Side-chain replacements in a nanobody against dynein light chain roadblock

A phenylalanine on a strand marks this site on dynein light chain roadblock from Entelegynae, with an acidic loop and a helix nearby. All structures and outcomes here are computed rather than measured, and real binding may differ.

Target: MDPTVNEAEEIYQRLVRKKSVLGVMVFNENGIRTSMDNATTTEMANALVPLNDLARKTVRDLDPDNDLLFFRIRTSKNEMMIGVDEGYLYIVIQDARFIRTQHMPK

Starting nanobody: QLQLVESGGGLVQAGGSMRLSCAASRSISLFRVGWHRQAPGKQRELVAKIFYDTTSYADSVKGRFTISRDNTKNTVYLQMNSLKVEDTAVYYCAAFDHVVEQLYWGQGTQVTVSS

A model of the two together, with the target as the first chain:
Amino acid sequence: MDPTVNEAEEIYQRLVRKKSVLGVMVFNENGIRTSMDNATTTEMANALVPLNDLARKTVRDLDPDNDLLFFRIRTSKNEMMIGVDEGYLYIVIQDARFIRTQHMPK
Amino acid sequence: QLQLVESGGGLVQAGGSMRLSCAASRSISLFRVGWHRQAPGKQRELVAKIFYDTTSYADSVKGRFTISRDNTKNTVYLQMNSLKVEDTAVYYCAAFDHVVEQLYWGQGTQVTVSS
């Protein structure tokens, strides 16, 4: 069994099954699993990863004992989430209209 | 296409320090980036690699070299401390694009460590 293939695919499938999800990207040093075409994947990551790095720096500058877990951006059309955890990078894009109709959990 | 330009090399005495930079012509946020080196008459060898926060090093440089990256500047660094004569080589930056599975190389920068 190849745990790298199974683990990344399992995480990807869990995220992509969520309602209102427009796009999912999961990758580490060995590969990427993305629901988007190559151009879109590249454009989204190139924009969001440096922004996440700056946000992480800001959190650490304000409190060196703290760290950024994930970063959310709500726009008029969607919500974009980016996070890094133990060598995986996650980017999830959700339709904001669909999120509103399902009522947010407490 | 991606262009990689290494800089920061030169002459340094053994025991000294030097910082190499690899500047990319566009974003390398999804790239695995590595530093390789090639001494005269020897094969090119991986020295260090980084993907976001994950780093790894060749045994010969562990504890002396540190790889880091700044995605807002499209740049990857190699901090080299406690340099030895055997570290003398041309140092190359390599970047692998996981999305399209394409490898790019810089033209290299010479590091010469004198005793």
């Amino acid at each position: 069994m190849d745990p790298t293939v199974n683990e990344a695919e399992e995480i990807y499938q869990r995220l992509v099954r969520k309602k209102s999800v427009l796009g999912v990207m999961v990758f580490n040093e060995n590969g990427i699993r993305t629901s988007m075409d190559n151009a879109t994947t590249t454009e989204m990551a190139n924009a969001l990863v440096p922004l996440n790095d700056l946000a992480r720096k800001t959190v650490r500058d304000l409190d060196p004992d703290n760290d950024l877990l994930f970063f959310r951006i709500r726009t008029s059309k969607n919500e974009m989430m980016i996070g890094v955890d133990e060598g995986y990078l996650y980017i999830v894009i959700q339709d904001a209209r669909f999120i509103r109709t399902q009522h947010m959990p407490k | 296409q991606l262009q990689l330009v290494e800089s920061g090399g030169g002459l340094v005495q053994a025991g000294g320090s030097m910082r190499l930079s690899c500047a990319a012509s566009r974003s390398i946020s999804l790239f695995r980036v590595g530093w390789h080196r090639q001494a005269p008459g020897k094969q090119r060898e991986l020295v260090a690699k980084i993907f976001y926060d994950t780093t790894s090093y060749a045994d010969s440089v562990k504890g002396r070299f540190t790889i880091s990256r700044d995605n807002t500047k499209n740049t990857v660094y190699l901090q080299m401390n406690s340099l030895k004569v055997e570290d003398t080589a041309v140092y190359y930056c390599a970047a692998f694009d996981h999305v399209v599975e394409q490898l790019y190389w810089g033209q290299g920068t010479q590091v010469t460590v004198s005793s």

Numbering is sequential along each chain, and residues belong to the nanobody unless assigned to the target. Each mutant is compared with the reference, the best design so far.

With Y52R in CDR2, predicted affinity falls sharply. Tyr52 lies against target Val49, Asp53 and Val84 and hydrogen-bonds to target Asn52 and Asp53. The mutant cannot be placed reliably, but arginine plausibly sacrifices the ring's packing while bringing positive charge near target Arg56.

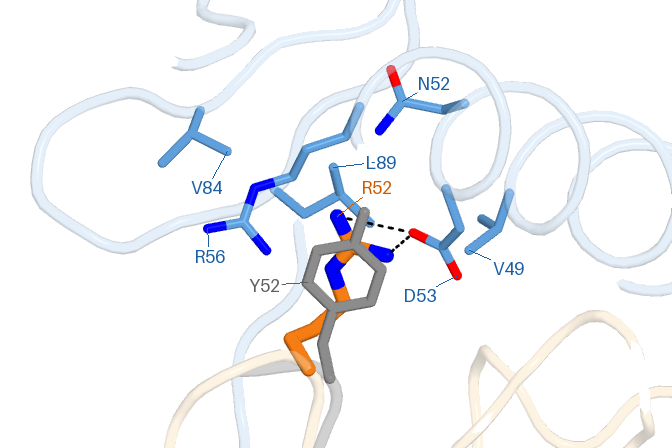
Y52R near target Val49, Asp53 and Arg56, with the old side chain gray, the new one orange and target residues blue. These views use one predicted model apiece and draw its polar contacts as dashes; the text follows the consensus of the predictions, so the two can differ.

The S27D, K49S, Y52F mutant signals a large predicted affinity loss. In the reference, Ser27 hydrogen-bonds to target Asn46 and Lys49 grazes target Glu29. Phenylalanine lacks the hydrogen-bonding hydroxyl of Tyr52, which may matter, but the three effects cannot be separated and the new pose is uncertain.

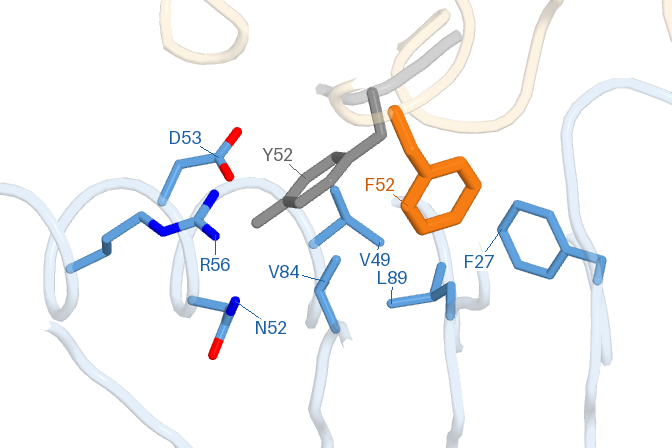
Y52F, laid onto the reference pose, near target Asn52 and Asp53.

Together, T54Y and V99T are a predicted setback for binding. Thr54 in CDR2 only brushes target Glu29 and Gly87, while Val99 in CDR3 rests on target Asn38. No dependable pose shows where the new side chains go.

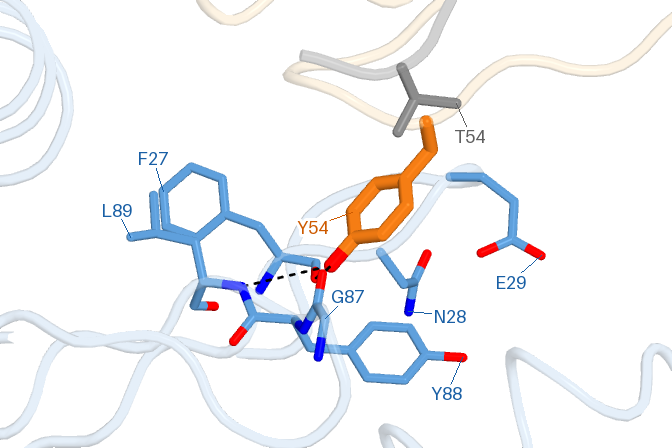
T54Y beside target Glu29, Gly87 and Tyr88.

With V99T alone, modelled recognition of the target is poorer, and the placement is again unresolved. Threonine resembles valine but exchanges a methyl for a hydroxyl, so the contact with target Asn38 seems to favor a nonpolar surface. This replacement could account for the preceding loss.

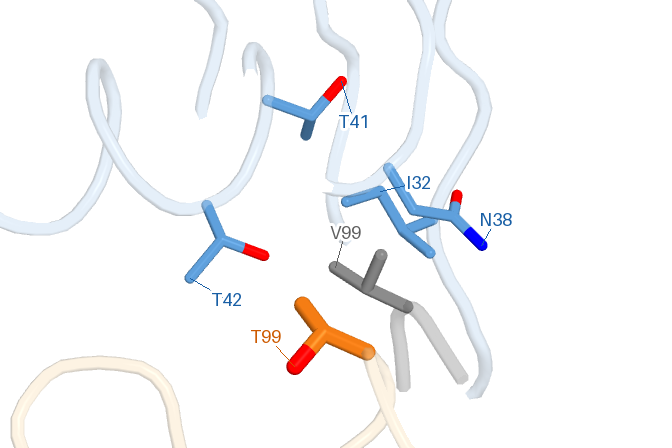
V99T beside target Asn38, Thr41 and Thr42.

For the Y52D, T54N mutant, computed affinity declines steeply. Its contacts are uncertain, but aspartate would remove the ring lying on target Val49 and Val84 and set a negative charge near target Asp53. The share due to Asn54 is unknown.

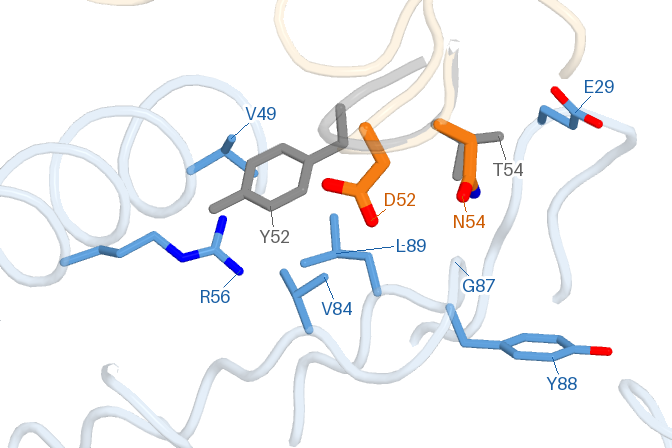
Y52D and T54N, laid onto the reference pose, near target Glu29, Val49 and Val84.

With S27N, Y52L and D53G, affinity is expected to decrease. Glycine removes the salt bridge from the nanobody's Asp53 to target Arg56, leucine cannot reproduce the tyrosine's hydrogen bonds, and asparagine may disturb the bond to target Asn46. Any of these could contribute, and no clear pose emerges.

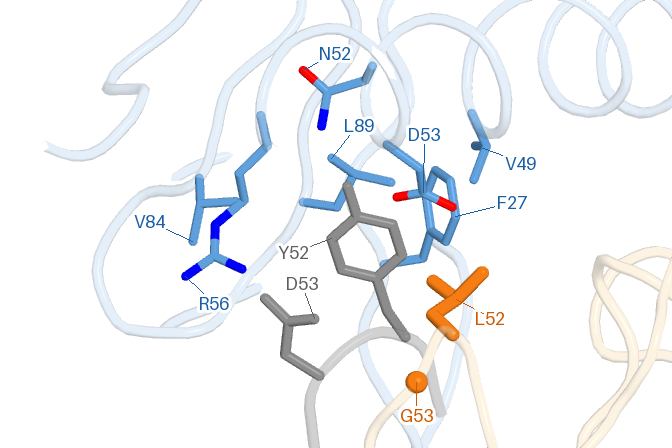
Y52L and D53G near target Val49, Asp53 and Arg56.

The L30V, R32M, F51S mutant points to a loss of predicted affinity. In the reference, Leu30 touches target Phe27 and Ala45, Arg32 hydrogen-bonds to the backbone of target Glu29, and Phe51 covers target Phe27, Asn28 and Glu29. The mutant's geometry is unsettled, although losing both a ring and a hydrogen-bond donor is a plausible cause.

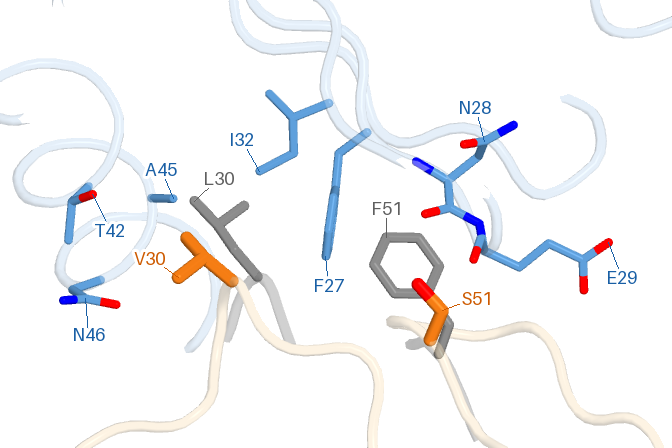
L30V and F51S near target Phe27, Glu29 and Ala45.

Introduced into CDR1, S29Y is a predicted improvement for binding. Serine touches only target Val49, whereas tyrosine also reaches target Pro50. Broader coverage of this nonpolar helical patch probably outweighs the loss of framework Asn71's hydrogen bond to target Asp53 and of His98's packing against target Glu29. This mutant becomes the reference.

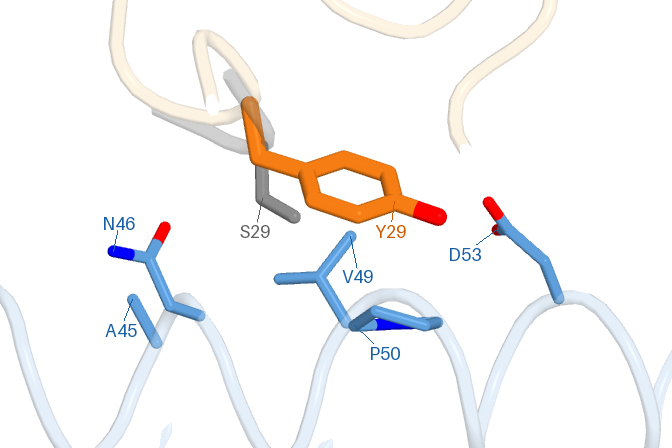
S29Y beside target Val49 and Pro50.

In the Y29F, T54Y, V99Y mutant, modelled recognition is far poorer. The ring over target Val49 and Pro50 loses its hydroxyl, and bulky rings replace small side chains near target Glu29 and Asn38. Crowding is possible, but without a trustworthy pose the contacts offer no explanation.

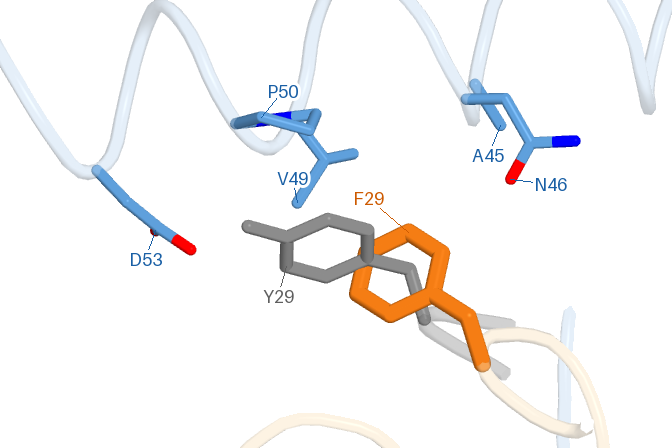
Y29F beside target Val49, Pro50 and Asp53.

For the Y29V, Y52V, T54F mutant, computed affinity improves. The nanobody shifts, and Val29 meets target Asn46, Val49 and Pro50. Val52 gives up the tyrosine's hydrogen bonds and rests on target Phe27. Where threonine hardly reached the target, Phe54 spreads across target Phe27, Asn28, Glu29, Gly87 and Tyr88. This new aromatic packing may compensate for the missing Tyr52, though no replacement is isolated. The shift also costs His98 its hydrogen bond to the backbone of target Glu29 and brings the two chains' Asp53 residues close. All three replacements carry forward.

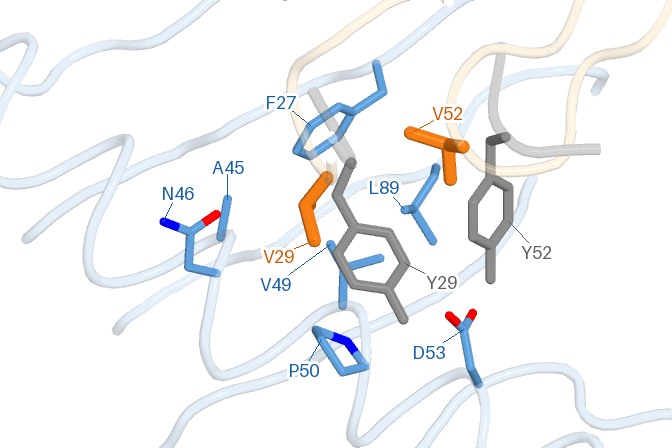
Y29V and Y52V near target Phe27, Val49 and Pro50.

With V29Q, H98L and V99N, affinity is expected to drop greatly. In the reference, Val29 sits on the target helix, His98 on target Gly31 and Val99 on target Asn38. The new arrangement is undetermined, but polar amides probably substitute poorly for the two valines.

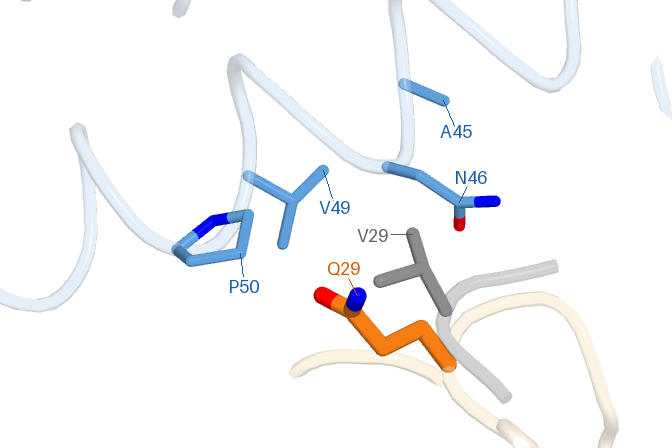
V29Q beside target Asn46, Val49 and Pro50.

H98L alone signals a predicted affinity gain. Leucine trades the contact with target Gly31 for target Glu29 and Asn30. Target Glu29 also gains a backbone hydrogen bond from Arg32, a salt bridge with Lys49 and packing from Phe51, which may offset CDR1's lost contacts with target Thr41 and Asn46. Leu98 enters the reference, and the preceding loss likely involves one or both amides.

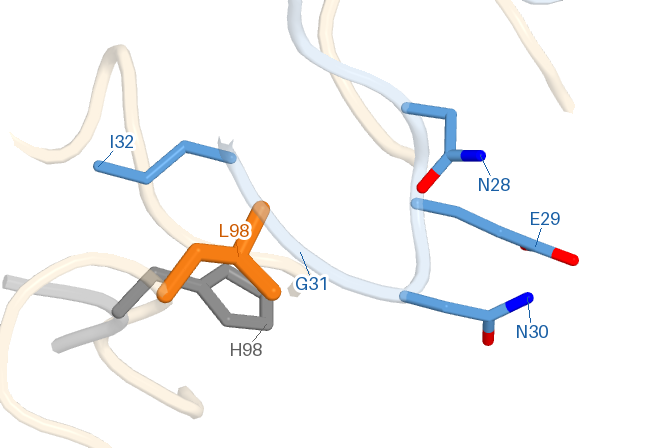
H98L beside target Glu29, Asn30 and Gly31.

Together, L30V and the reversion L98H are a predicted improvement for binding. Position 30 leaves target Phe27 and Ala45 for target Ile32, while His98 and Phe51 both settle on target Gly31 and Ile32. The bonds from Arg32 and Lys49 to target Glu29 disappear. Since this mutant differs from the earlier Y29V, Y52V, T54F design only by L30V, valine is favorable in that background, perhaps because its shorter side chain lets neighbors gather around target Ile32. Both replacements are kept.

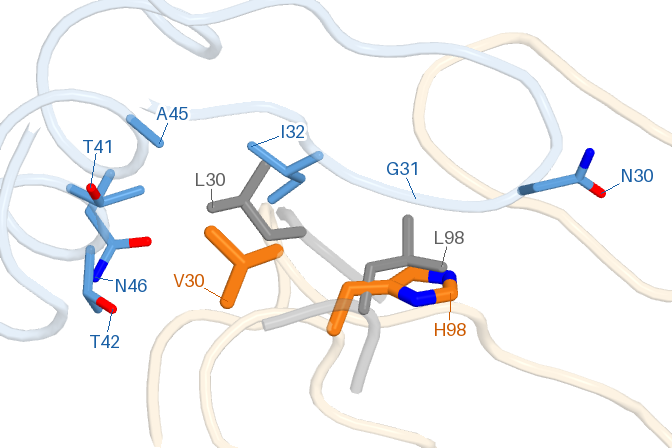
L30V and L98H near target Gly31, Ile32 and Ala45.

In the V29S, V30R, H98T mutant, modelled recognition is much poorer. Serine offers less nonpolar surface to the target helix, arginine puts a long, charged side chain where valine met target Ile32, and threonine removes the neighboring ring. These explanations are tentative, as no firm pose results.

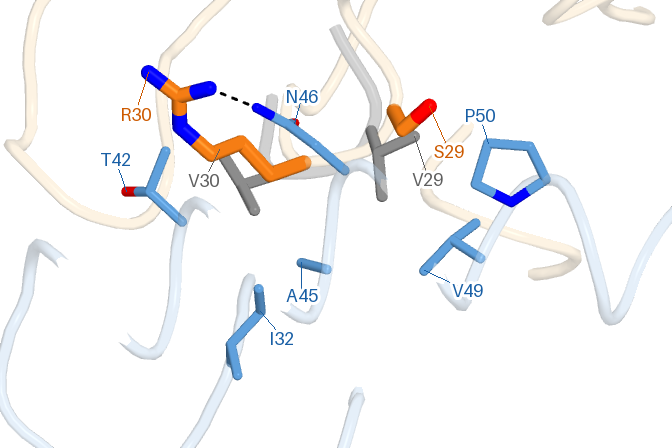
V29S and V30R near target Ile32, Val49 and Pro50.

For the S27Q, F54Y mutant, computed affinity holds about steady. Like serine, Gln27 hydrogen-bonds to target Asn46, here through that residue's backbone. Tyr54 bonds to the backbones of target Phe27 and Gly87 but retains packing only against target Asn28 and Glu29. Polar gains may balance the lost packing, and the reference stands.

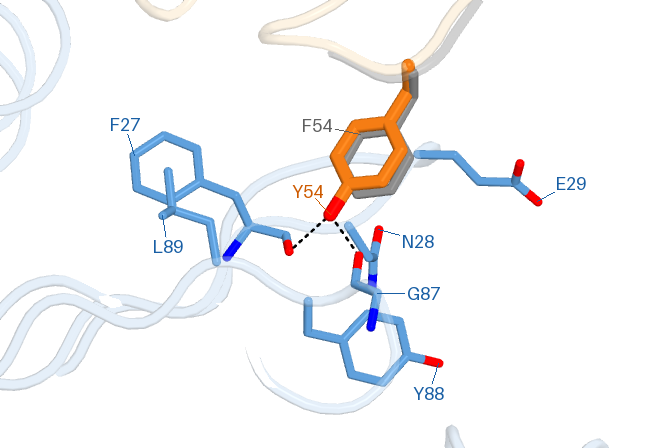
F54Y among target Phe27, Asn28, Glu29 and Gly87.

With V29Q, F54Y and V100A, predicted affinity decreases sharply. Val29 spans target Ala45, Asn46, Val49 and Pro50, but glutamine keeps only the proline. Tyr54 touches just target Glu29 and Gly87, and Ala100 loses a marginal contact with target Asn38. Val30 and Phe51 leave target Ile32, while Arg32 and Lys49 regain their bonds to target Glu29. Thinner packing is the likely cause, with Gln29 a suspect that is never tested alone.

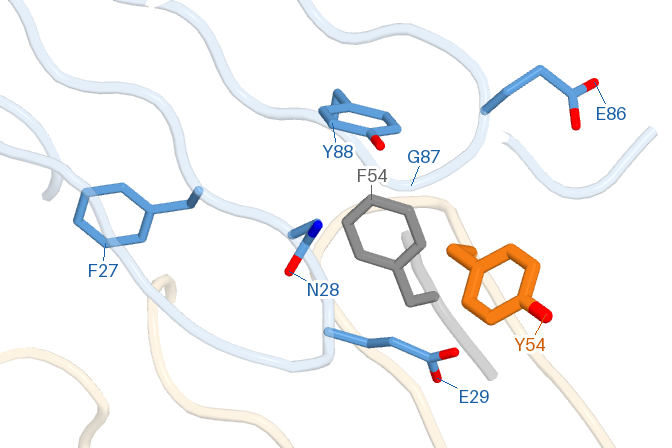
F54Y near target Glu29, Gly87 and Tyr88.

The best design carries S29V, L30V, Y52V and T54F and is predicted to bind far better than the starting nanobody.

Final nanobody: QLQLVESGGGLVQAGGSMRLSCAASRSIVVFRVGWHRQAPGKQRELVAKIFVDFTSYADSVKGRFTISRDNTKNTVYLQMNSLKVEDTAVYYCAAFDHVVEQLYWGQGTQVTVSS

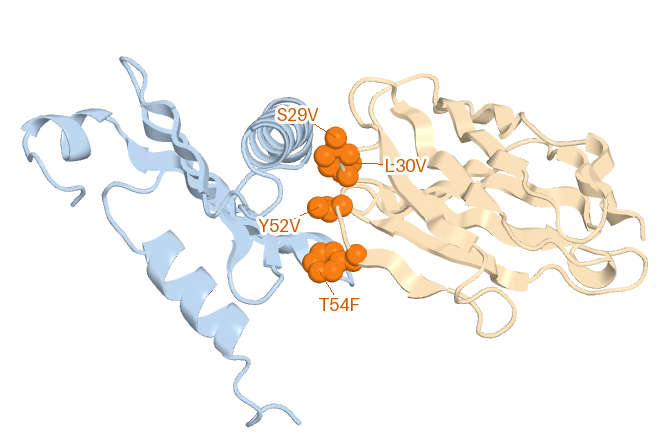
The final complex, with the target pale blue, the nanobody pale orange and side chains that differ from the start as orange spheres.

The predictions favor compact nonpolar side chains combined with aromatic rings. Val29 covers the target helix around Val49 and Pro50, Val52 meets target Phe27, and Val99 meets target Asn38. Val30, Phe51 and His98 surround target Ile32, while Phe54 reaches from target Phe27 to Tyr88. Leucine also suits position 98 alongside Leu30. Polar support comes from Ser27 at target Asn46, the nanobody's Asp53 at target Arg56, and framework Arg69 and Asn71 at target Asp53.

The predictions disfavor arginine at nanobody position 52 and threonine at 99. Less certainly, combined mutants argue against glutamine at 29, arginine at 30, serine at 51, and removing Tyr52 without supplying new packing nearby.